The starting design is a nanobody that sits against a largely helical patch of TOM20, a receptor for mitochondrial protein import.

Target sequence: MIGLPDLKDVEAVQKFFLEEVQLGEELLARGDYEKGVDHLSNAVSVCGQPQQLLQVLQQTLPHPVFQMLIQRLPAVRQRFLAGMTAQNLVEDDVE

Starting nanobody: QVQLVESGGGLVQAGGSLRLSCTASGRTDIIKLMAWFRQAPGKEREFLATVSLIFDHTYYMDSVKGRFTISRDKGKNTVYLQMDSLKPEDTAVYYCTAAKSLVSSPDYWGQGTQVTVSS

Structure prediction before any mutation:
Amino acid sequence: MIGLPDLKDVEAVQKFFLEEVQLGEELLARGDYEKGVDHLSNAVSVCGQPQQLLQVLQQTLPHPVFQMLIQRLPAVRQRFLAGMTAQNLVEDDVE
Amino acid sequence: QVQLVESGGGLVQAGGSLRLSCTASGRTDIIKLMAWFRQAPGKEREFLATVSLIFDHTYYMDSVKGRFTISRDKGKNTVYLQMDSLKPEDTAVYYCTAAKSLVSSPDYWGQGTQVTVSS
Repeated sequence: MIGLPDLKDVEAVQKFFLEEVQLGEELLARGDYEKGVDHLSNAVSVCGQPQQLLQVLQQTLPHPVFQMLIQRLPAVRQRFLAGMTAQNLVEDDVE
Repeated sequence: QVQLVESGGGLVQAGGSLRLSCTASGRTDIIKLMAWFRQAPGKEREFLATVSLIFDHTYYMDSVKGRFTISRDKGKNTVYLQMDSLKPEDTAVYYCTAAKSLVSSPDYWGQGTQVTVSS
């Protein structure tokens, strides 16, 4: 089960964003760059201004770590789109 | 809960150098970034350079790249700004800042130190 927030709930999305940033940073500080980048990619994928967030991350992350993040974004976005479709089918009353 | 103290400002002739220091005290374990800003009279604050305390990664704005160097003493919660080839346009109050996140604006600001570059 994928732990996506309710994407229509602004407070749930904001909480998810802050938690993923915090966990990503903690993992990076411990040297777990792969998991840290995964969590930051989740935060970017729900961010209302993702280009601004990426600009800040490009300034604050070493280039190899930033490149890992950029390489992960398409797959993370696909997962969020799939989750949005599942949420919409359940919530749209189409059925 | 975090205090930042700058030092090293002063008067210098154009072409000269200064080294600013900033020491963090208090809950320094929560700091992930330190950065330098400046503000000239009548102008907005300008971001100059940052160092990530997680990675020792540095970044510079184009206006100071090549002339300014940010560094830190890992053992003393101190960051430095080495300023070379100073110009009168560098005259400003220089601020040390710290942030609890790699993605946030500064959470803590120092009191500022004046740098004056005479022609």

Numbering is sequential along each chain. Every structure and binding effect described here is computed, not measured.

The binder's CDR1 places Lys32 and Leu33 against the target's Glu25 and Thr60, respectively. CDR2 covers the target's Leu28, Ala29, Tyr33 and the stretch from Gln59 to Pro62, where a helix runs into a loop. CDR3 hydrogen-bonds to Glu25 and Thr60 and rests against Leu53 and Leu57. This design is the first baseline, the best so far, on which each round builds.

The first round is S52M/Y59W/S101T. The binder's Ser52 grazes the target's Thr60, Tyr59 lies against Gln59, and Ser101 hydrogen-bonds to Glu25. The mutant should bind far less avidly than the baseline. It has no reliable pose, and although all three side chains grow, the blame cannot be assigned.

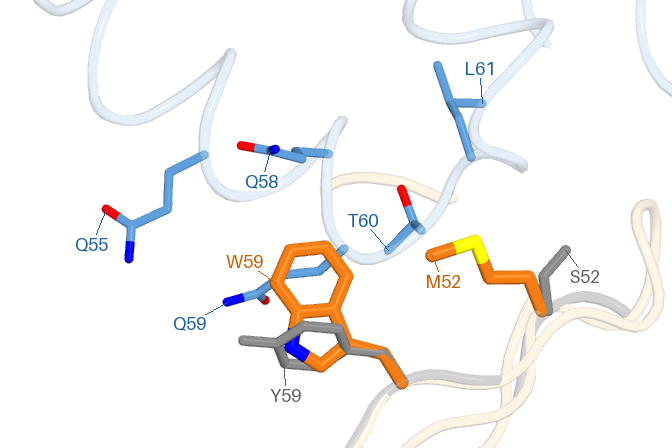
Y59W and S52M, overlaid on the earlier pose near Gln59 and Thr60, with old side chains gray, new ones orange and target residues blue. The close-ups each come from a single predicted structure, whose polar contacts are dashed; the discussion ignores those that don't recur across predictions.

Next comes F55N/S101N/L102W. The binder's Phe55 contacts the target's Leu28, Tyr33, Leu61 and Pro62, Ser101 bonds to Glu25, and Leu102 meets Glu25 and Thr60 through both packing and backbone hydrogen bonds. By the model's reckoning, this variant is a much weaker binder. No dependable pose emerges. A small polar asparagine may be a poor match for Phe55's hydrophobic surroundings.

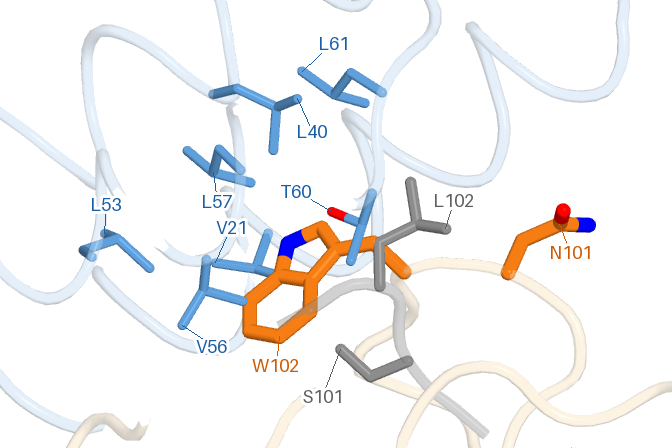
L102W and S101N, with the target's Val21, Leu57, Thr60 and Leu61.

K32E/F55Y/Y59H changes Lys32, which forms a salt bridge with the target's Glu25, along with Phe55 by Leu28 and Tyr59 by Gln59. Here the substitutions sharply lower predicted binding, and the placement becomes uncertain. Charge repulsion between the new glutamate and Glu25 is a plausible contributor.

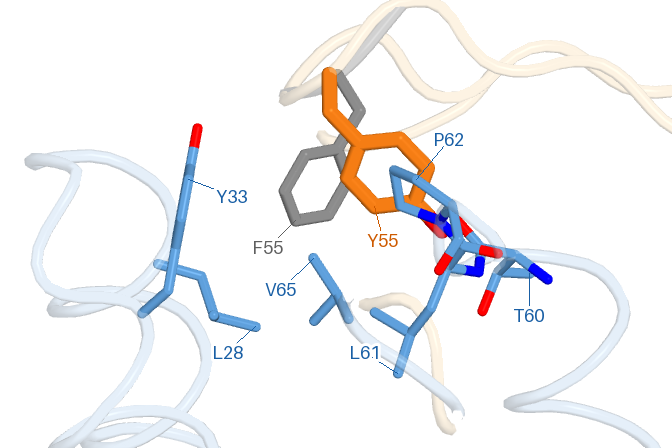
F55Y, overlaid on the earlier pose among the target's Leu28, Tyr33 and Pro62.

L102F alters only the leucine lying against the target's Glu25 and Thr60. The modelled interaction suffers. Phenylalanine keeps the same packing partners and backbone bonds, while the binder's Phe55 loses touch with Leu61. The ring apparently adds bulk without finding anything new to hold.

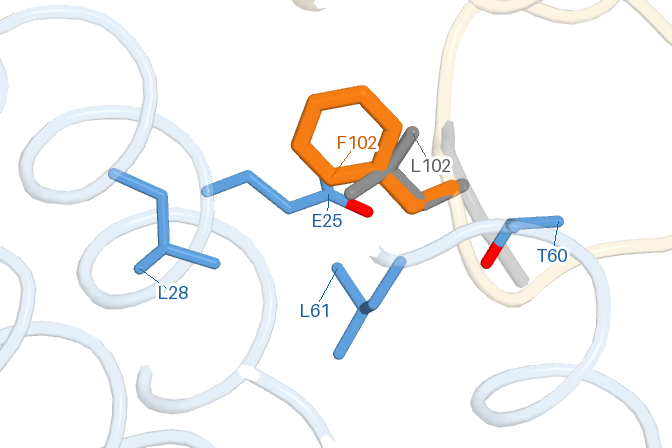
L102F beside the target's Glu25, Leu28, Thr60 and Leu61.

I54Y/F55I/L102F replaces Ile54, which touches the target's Ala29, together with Phe55 by Tyr33 and Leu102 by Thr60. The takeaway is that predicted binding deteriorates badly, with no trustworthy pose. L102F costs less on its own, so the CDR2 substitutions probably add to the damage.

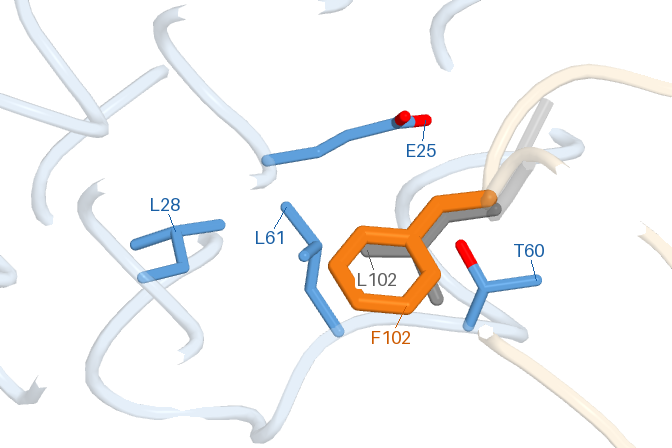
L102F, with the target's Glu25, Leu28, Thr60 and Leu61.

V103E swaps the valine that rests on the target's Leu53 and Leu57. It renders the binder far less potent in the prediction, leaving its position unresolved. The likely cost is burying a charge among hydrophobic side chains, close to the acidic Glu25.

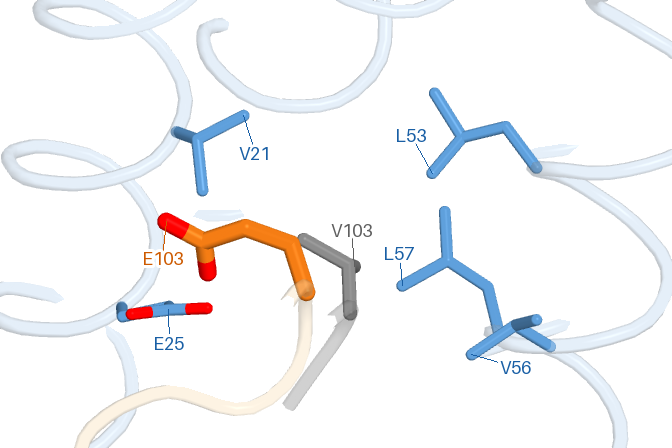
V103E, overlaid on the earlier pose near the target's Glu25, Leu53 and Leu57.

F55I/Y59V/S101G changes the ring beside the target's Leu28, the ring on Gln59 and the serine bonded to Glu25. This mutant should bind much less avidly than the baseline. The model cannot place it with confidence, perhaps because aromatic surface and a hydrogen-bonding hydroxyl disappear together.

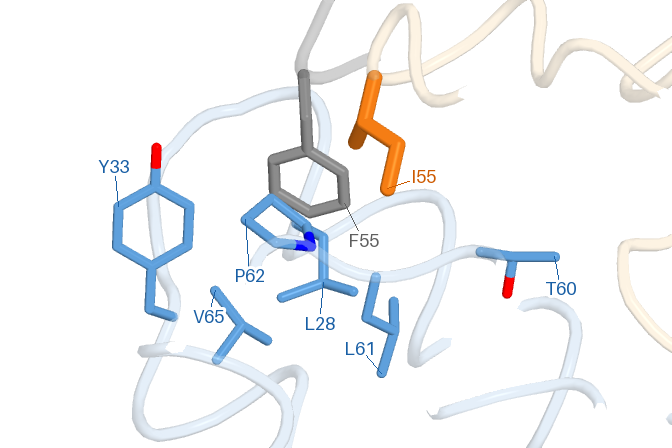
F55I among the target's Leu28, Tyr33, Leu61 and Pro62.

I54L/Y59Q/V103I varies the binder's contacts with Ala29, Gln59 and the Leu53/Leu57 pair, respectively. The model reckons it a far weaker binder and finds no convincing pose. Two of the substitutions are conservative, but their effects cannot be separated from the loss of the Tyr59 ring.

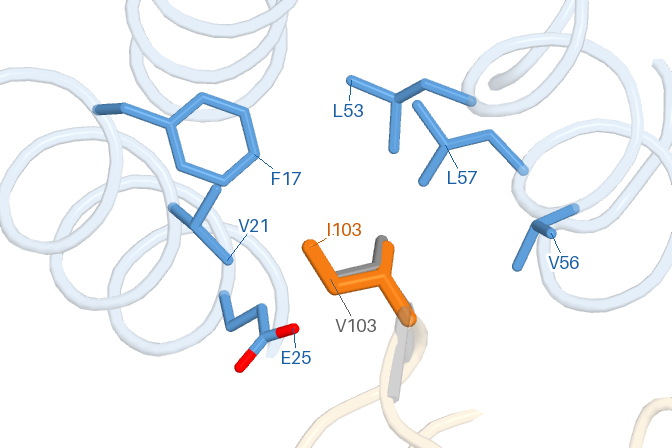
V103I, with the target's Phe17, Val21, Leu53 and Leu57.

S101N changes only the serine that hydrogen-bonds to the target's Glu25. Here computed binding falls steeply, and no firm pose remains. Asparagine can also donate hydrogen bonds, so serine's size and reach seem to matter. This substitution alone could account for the result of F55N/S101N/L102W, which therefore says little about the other two.

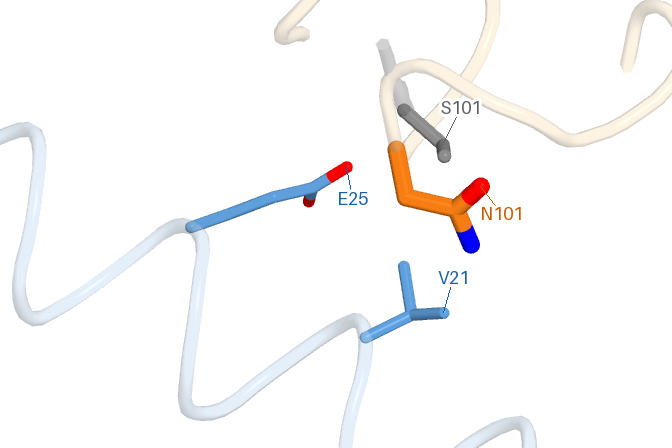
S101N beside the target's Val21 and Glu25.

S52N/S101N/L102G replaces Ser52, at the edge of the target's Thr60, along with Ser101 and Leu102, both bonded to Glu25. The predicted interaction suffers greatly, and the pose is again unreliable. With S101N present, neither companion can be judged.

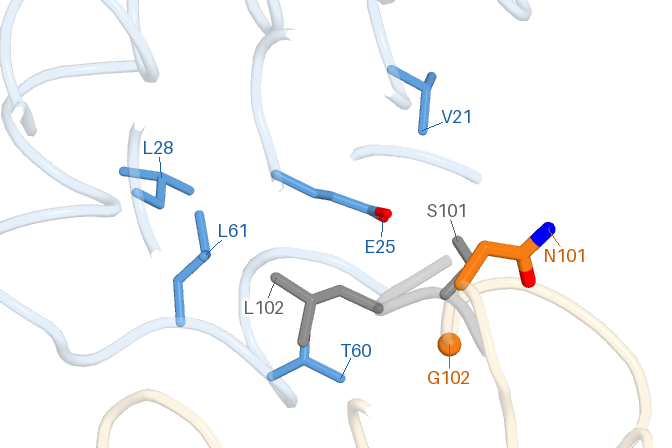
L102G and S101N, overlaid on the earlier pose near the target's Glu25 and Thr60.

S101R puts a positive charge in place of the hydroxyl bonded to the target's Glu25. The upshot is a severe drop in expected binding, with no settled pose. Opposite charges attract, but arginine is probably too long for a site that suits serine.

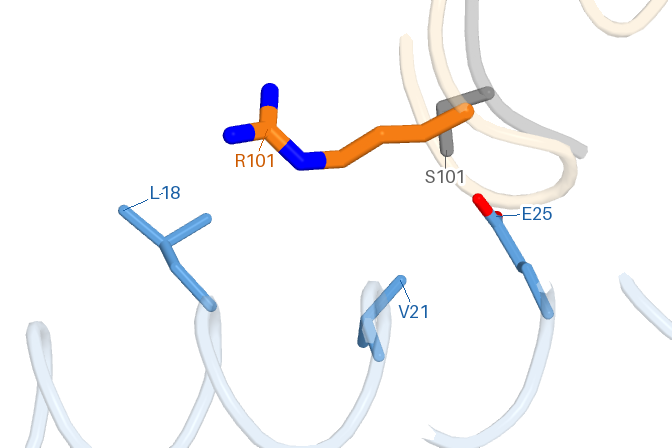
S101R near the target's Leu18, Val21 and Glu25.

S105P alters a CDR3 serine that has no steady contact with the target. It renders the binder more potent in the model and becomes the baseline. Proline makes no lasting contact either, so any explanation is indirect: its ring restricts the backbone and may hold the loop in a useful shape. In this design, the binder's Val103 also reaches the target's Val21 and Val56.

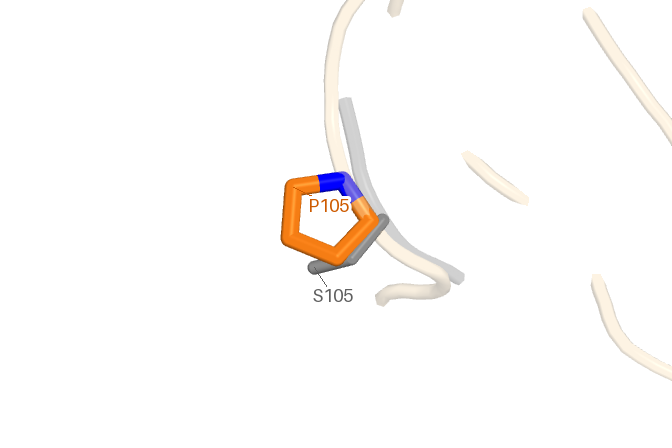
S105P, with no target residue close enough to be drawn.

S52N/H57F/V103I changes Ser52 by the target's Thr60, Val103 in its hydrophobic patch, and His57, which bonds to the backbone of Gln59 and Leu61 while lying against Thr60, Leu61 and Pro62. The mutant should bind far less avidly than the baseline. Asn52 gains a bond to the Thr60 backbone, Ile103 trades Val56 for Phe17, and Phe55 trades Leu61 for Val65. Phe57 keeps the packing but loses the hydrogen bonds, and Leu102 stops packing against Thr60. Leaving the target's backbone without its partner at position 57 is a likely cost.

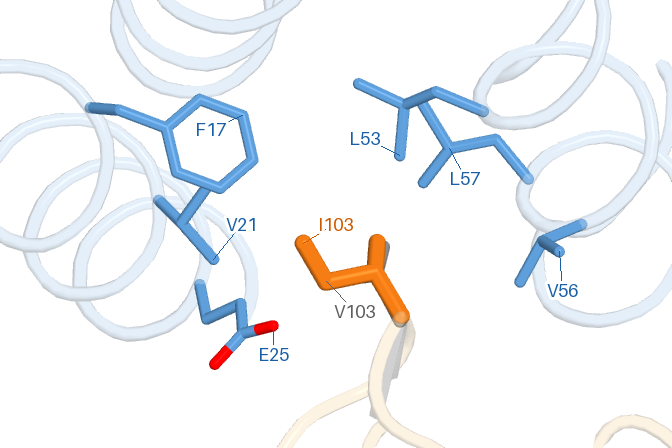
V103I among the target's Phe17, Val21, Leu53, Val56 and Leu57.

Y59W enlarges the binder's ring on the target's Gln59. By the model's reckoning, the variant is about as good a binder as the baseline, which stays in place. Tryptophan lies against the same residue, suggesting that either ring serves.

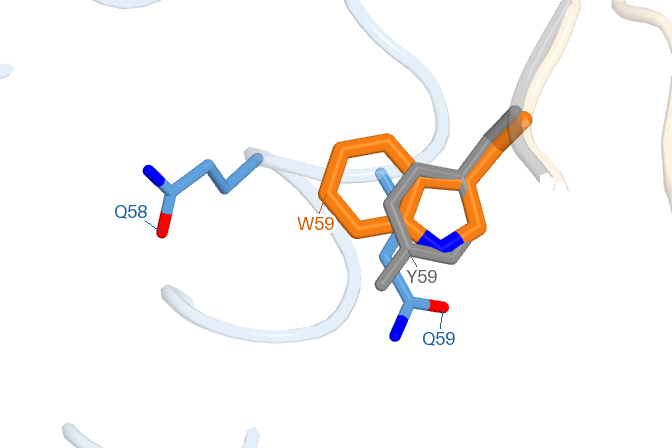
Y59W beside the target's Gln58 and Gln59.

L33H/S101K/V103Y replaces Leu33 on the target's Thr60, Ser101 at Glu25, and Val103 among Val21, Leu53, Val56 and Leu57. Here predicted binding drops heavily, and no credible pose is found. Lysine may share arginine's difficulty at 101, and tyrosine may crowd 103, but neither is tested alone.

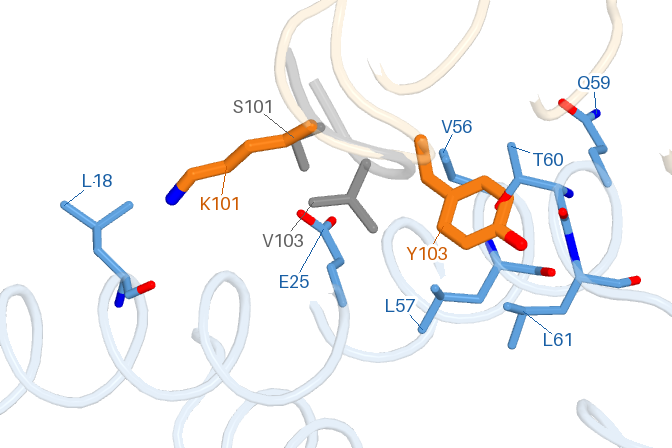
V103Y and S101K, overlaid on the earlier pose near the target's Glu25, Val56 and Leu57.

S52N/L102W/V103A changes Ser52 near the target's Thr60, Leu102 on Glu25 and Thr60, and Val103 on the hydrophobic patch. The computed interaction benefits, and all three are carried into the new baseline. Asn52 bonds to the Thr60 backbone. Trp102 keeps its backbone bonds and now packs against Glu25, Leu28 and Leu61, while Phe55 gives up Leu61 and Ala103 only brushes the patch. Unlike phenylalanine, tryptophan finds new partners, possibly because its smaller neighbour makes room, though the credit belongs to the set.

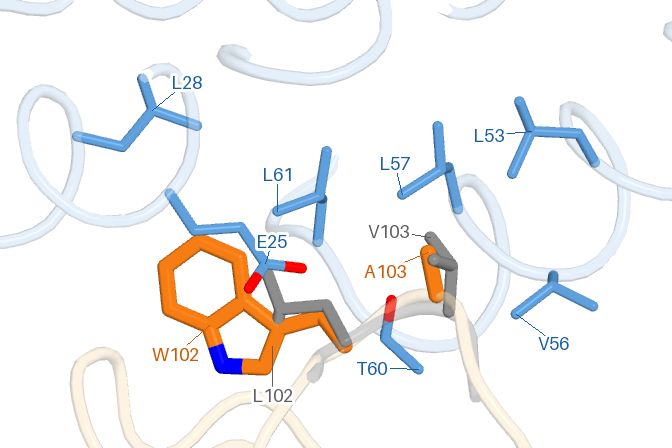
L102W and V103A, with the target's Glu25, Leu28, Leu57 and Leu61.

H57N/Y59W/S104G replaces His57, bonded to the backbone of the target's Gln59 and Leu61, Tyr59 on Gln59, and Ser104, which has no steady contact. The takeaway is that predicted binding improves, making this the baseline. Asn57 bonds to the backbone of Thr60 and Leu61 and touches Pro62. Trp59 stays on Gln59, and Gly104 remains free of lasting contacts. Trp102 now packs on Thr60 too, and the Ala103 backbone bonds to Glu25. Since Y59W was neutral earlier, the gain may come from asparagine's fit or from glycine letting CDR3 settle.

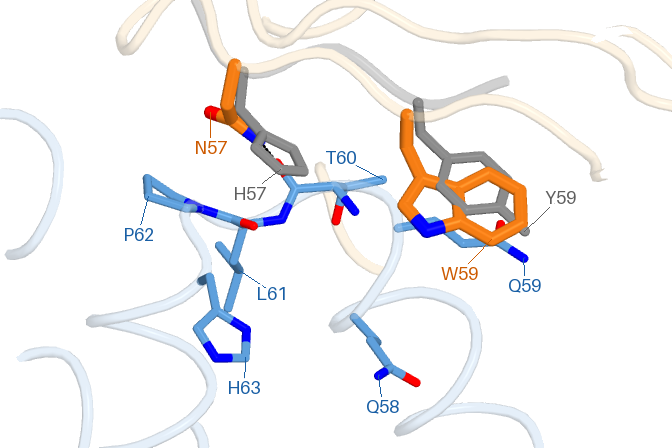
H57N and Y59W along the target's Gln59, Thr60, Leu61 and Pro62.

N57H/W59Y/A103V restores the original residues in place of Asn57 on the target's Thr60 and Leu61, Trp59 on Gln59, and Ala103 at Glu25. This renders the binder much less potent in the prediction. His57, Tyr59 and Val103 recover their earlier contacts, and Phe55 regains Leu61. However, the backbone bonds from position 103 to Glu25 and from Trp102 to Thr60 are lost. Valine may crowd a loop that now carries tryptophan, with extra packing failing to repay the lost bonds.

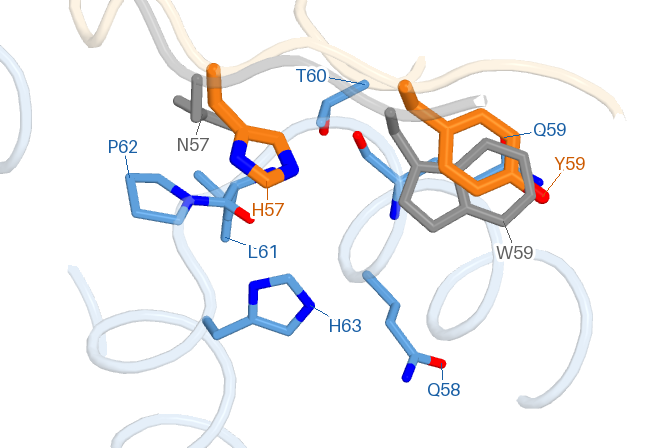
N57H and W59Y along the target's Gln59, Thr60, Leu61 and Pro62.

A103R changes the alanine whose backbone bonds to the target's Glu25. The mutant should bind far less avidly than the baseline, and it has no reliable pose. As with glutamate, a long charged side chain probably suits this hydrophobic patch poorly.

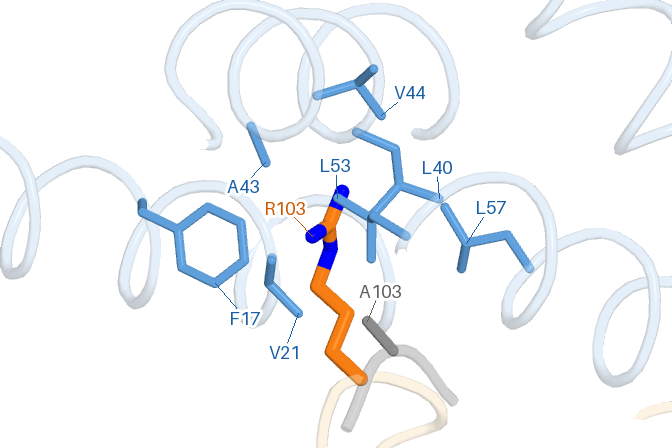
A103R, overlaid on the earlier pose near the target's Phe17, Val21, Leu53 and Leu57.

The best design overall is S52N/H57N/Y59W/L102W/V103A/S104G/S105P. It is predicted to bind far better than the start, with a confidently modelled interface.

Final nanobody: QVQLVESGGGLVQAGGSLRLSCTASGRTDIIKLMAWFRQAPGKEREFLATVNLIFDNTWYMDSVKGRFTISRDKGKNTVYLQMDSLKPEDTAVYYCTAAKSWAGPPDYWGQGTQVTVSS

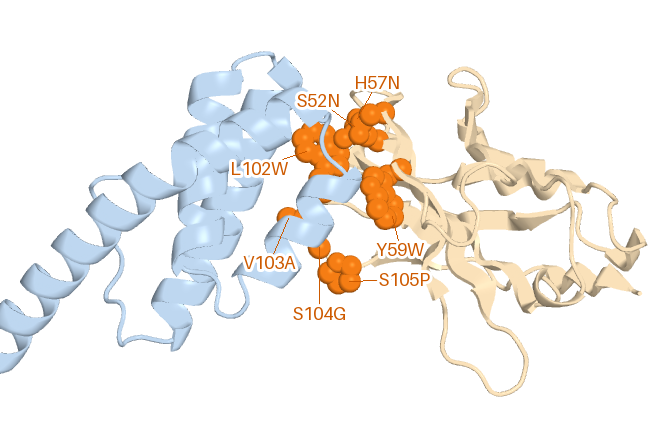
The final complex, with the target pale blue, the binder pale orange and the changed side chains as orange spheres.

The predictions favor a binder that surrounds the target's Glu25, with a salt bridge from Lys32, a hydrogen bond from the small Ser101, and backbone bonds from positions 102 and 103. They also favor asparagines at 52 and 57 to pair with the target's backbone at Thr60 and Leu61.

For packing, the preferred design puts Trp102 against Leu28, Thr60 and Leu61, with a small alanine beside it at 103. It keeps Phe55 on Leu28, Tyr33 and Pro62, Ile54 on Ala29 and Leu33 on Thr60, although these three are never varied alone. Either tyrosine or tryptophan at 59 can cover Gln59. Away from the contacts, Pro105 helps predicted binding, and Gly104 belongs to a favorable set.

The clearest things to avoid, in these predictions, are larger side chains at 101, charges at 103, and phenylalanine at 102 beside Val103. Combined substitutions also argue, less firmly, against an acid at 32 or a side chain at 57 that cannot form hydrogen bonds.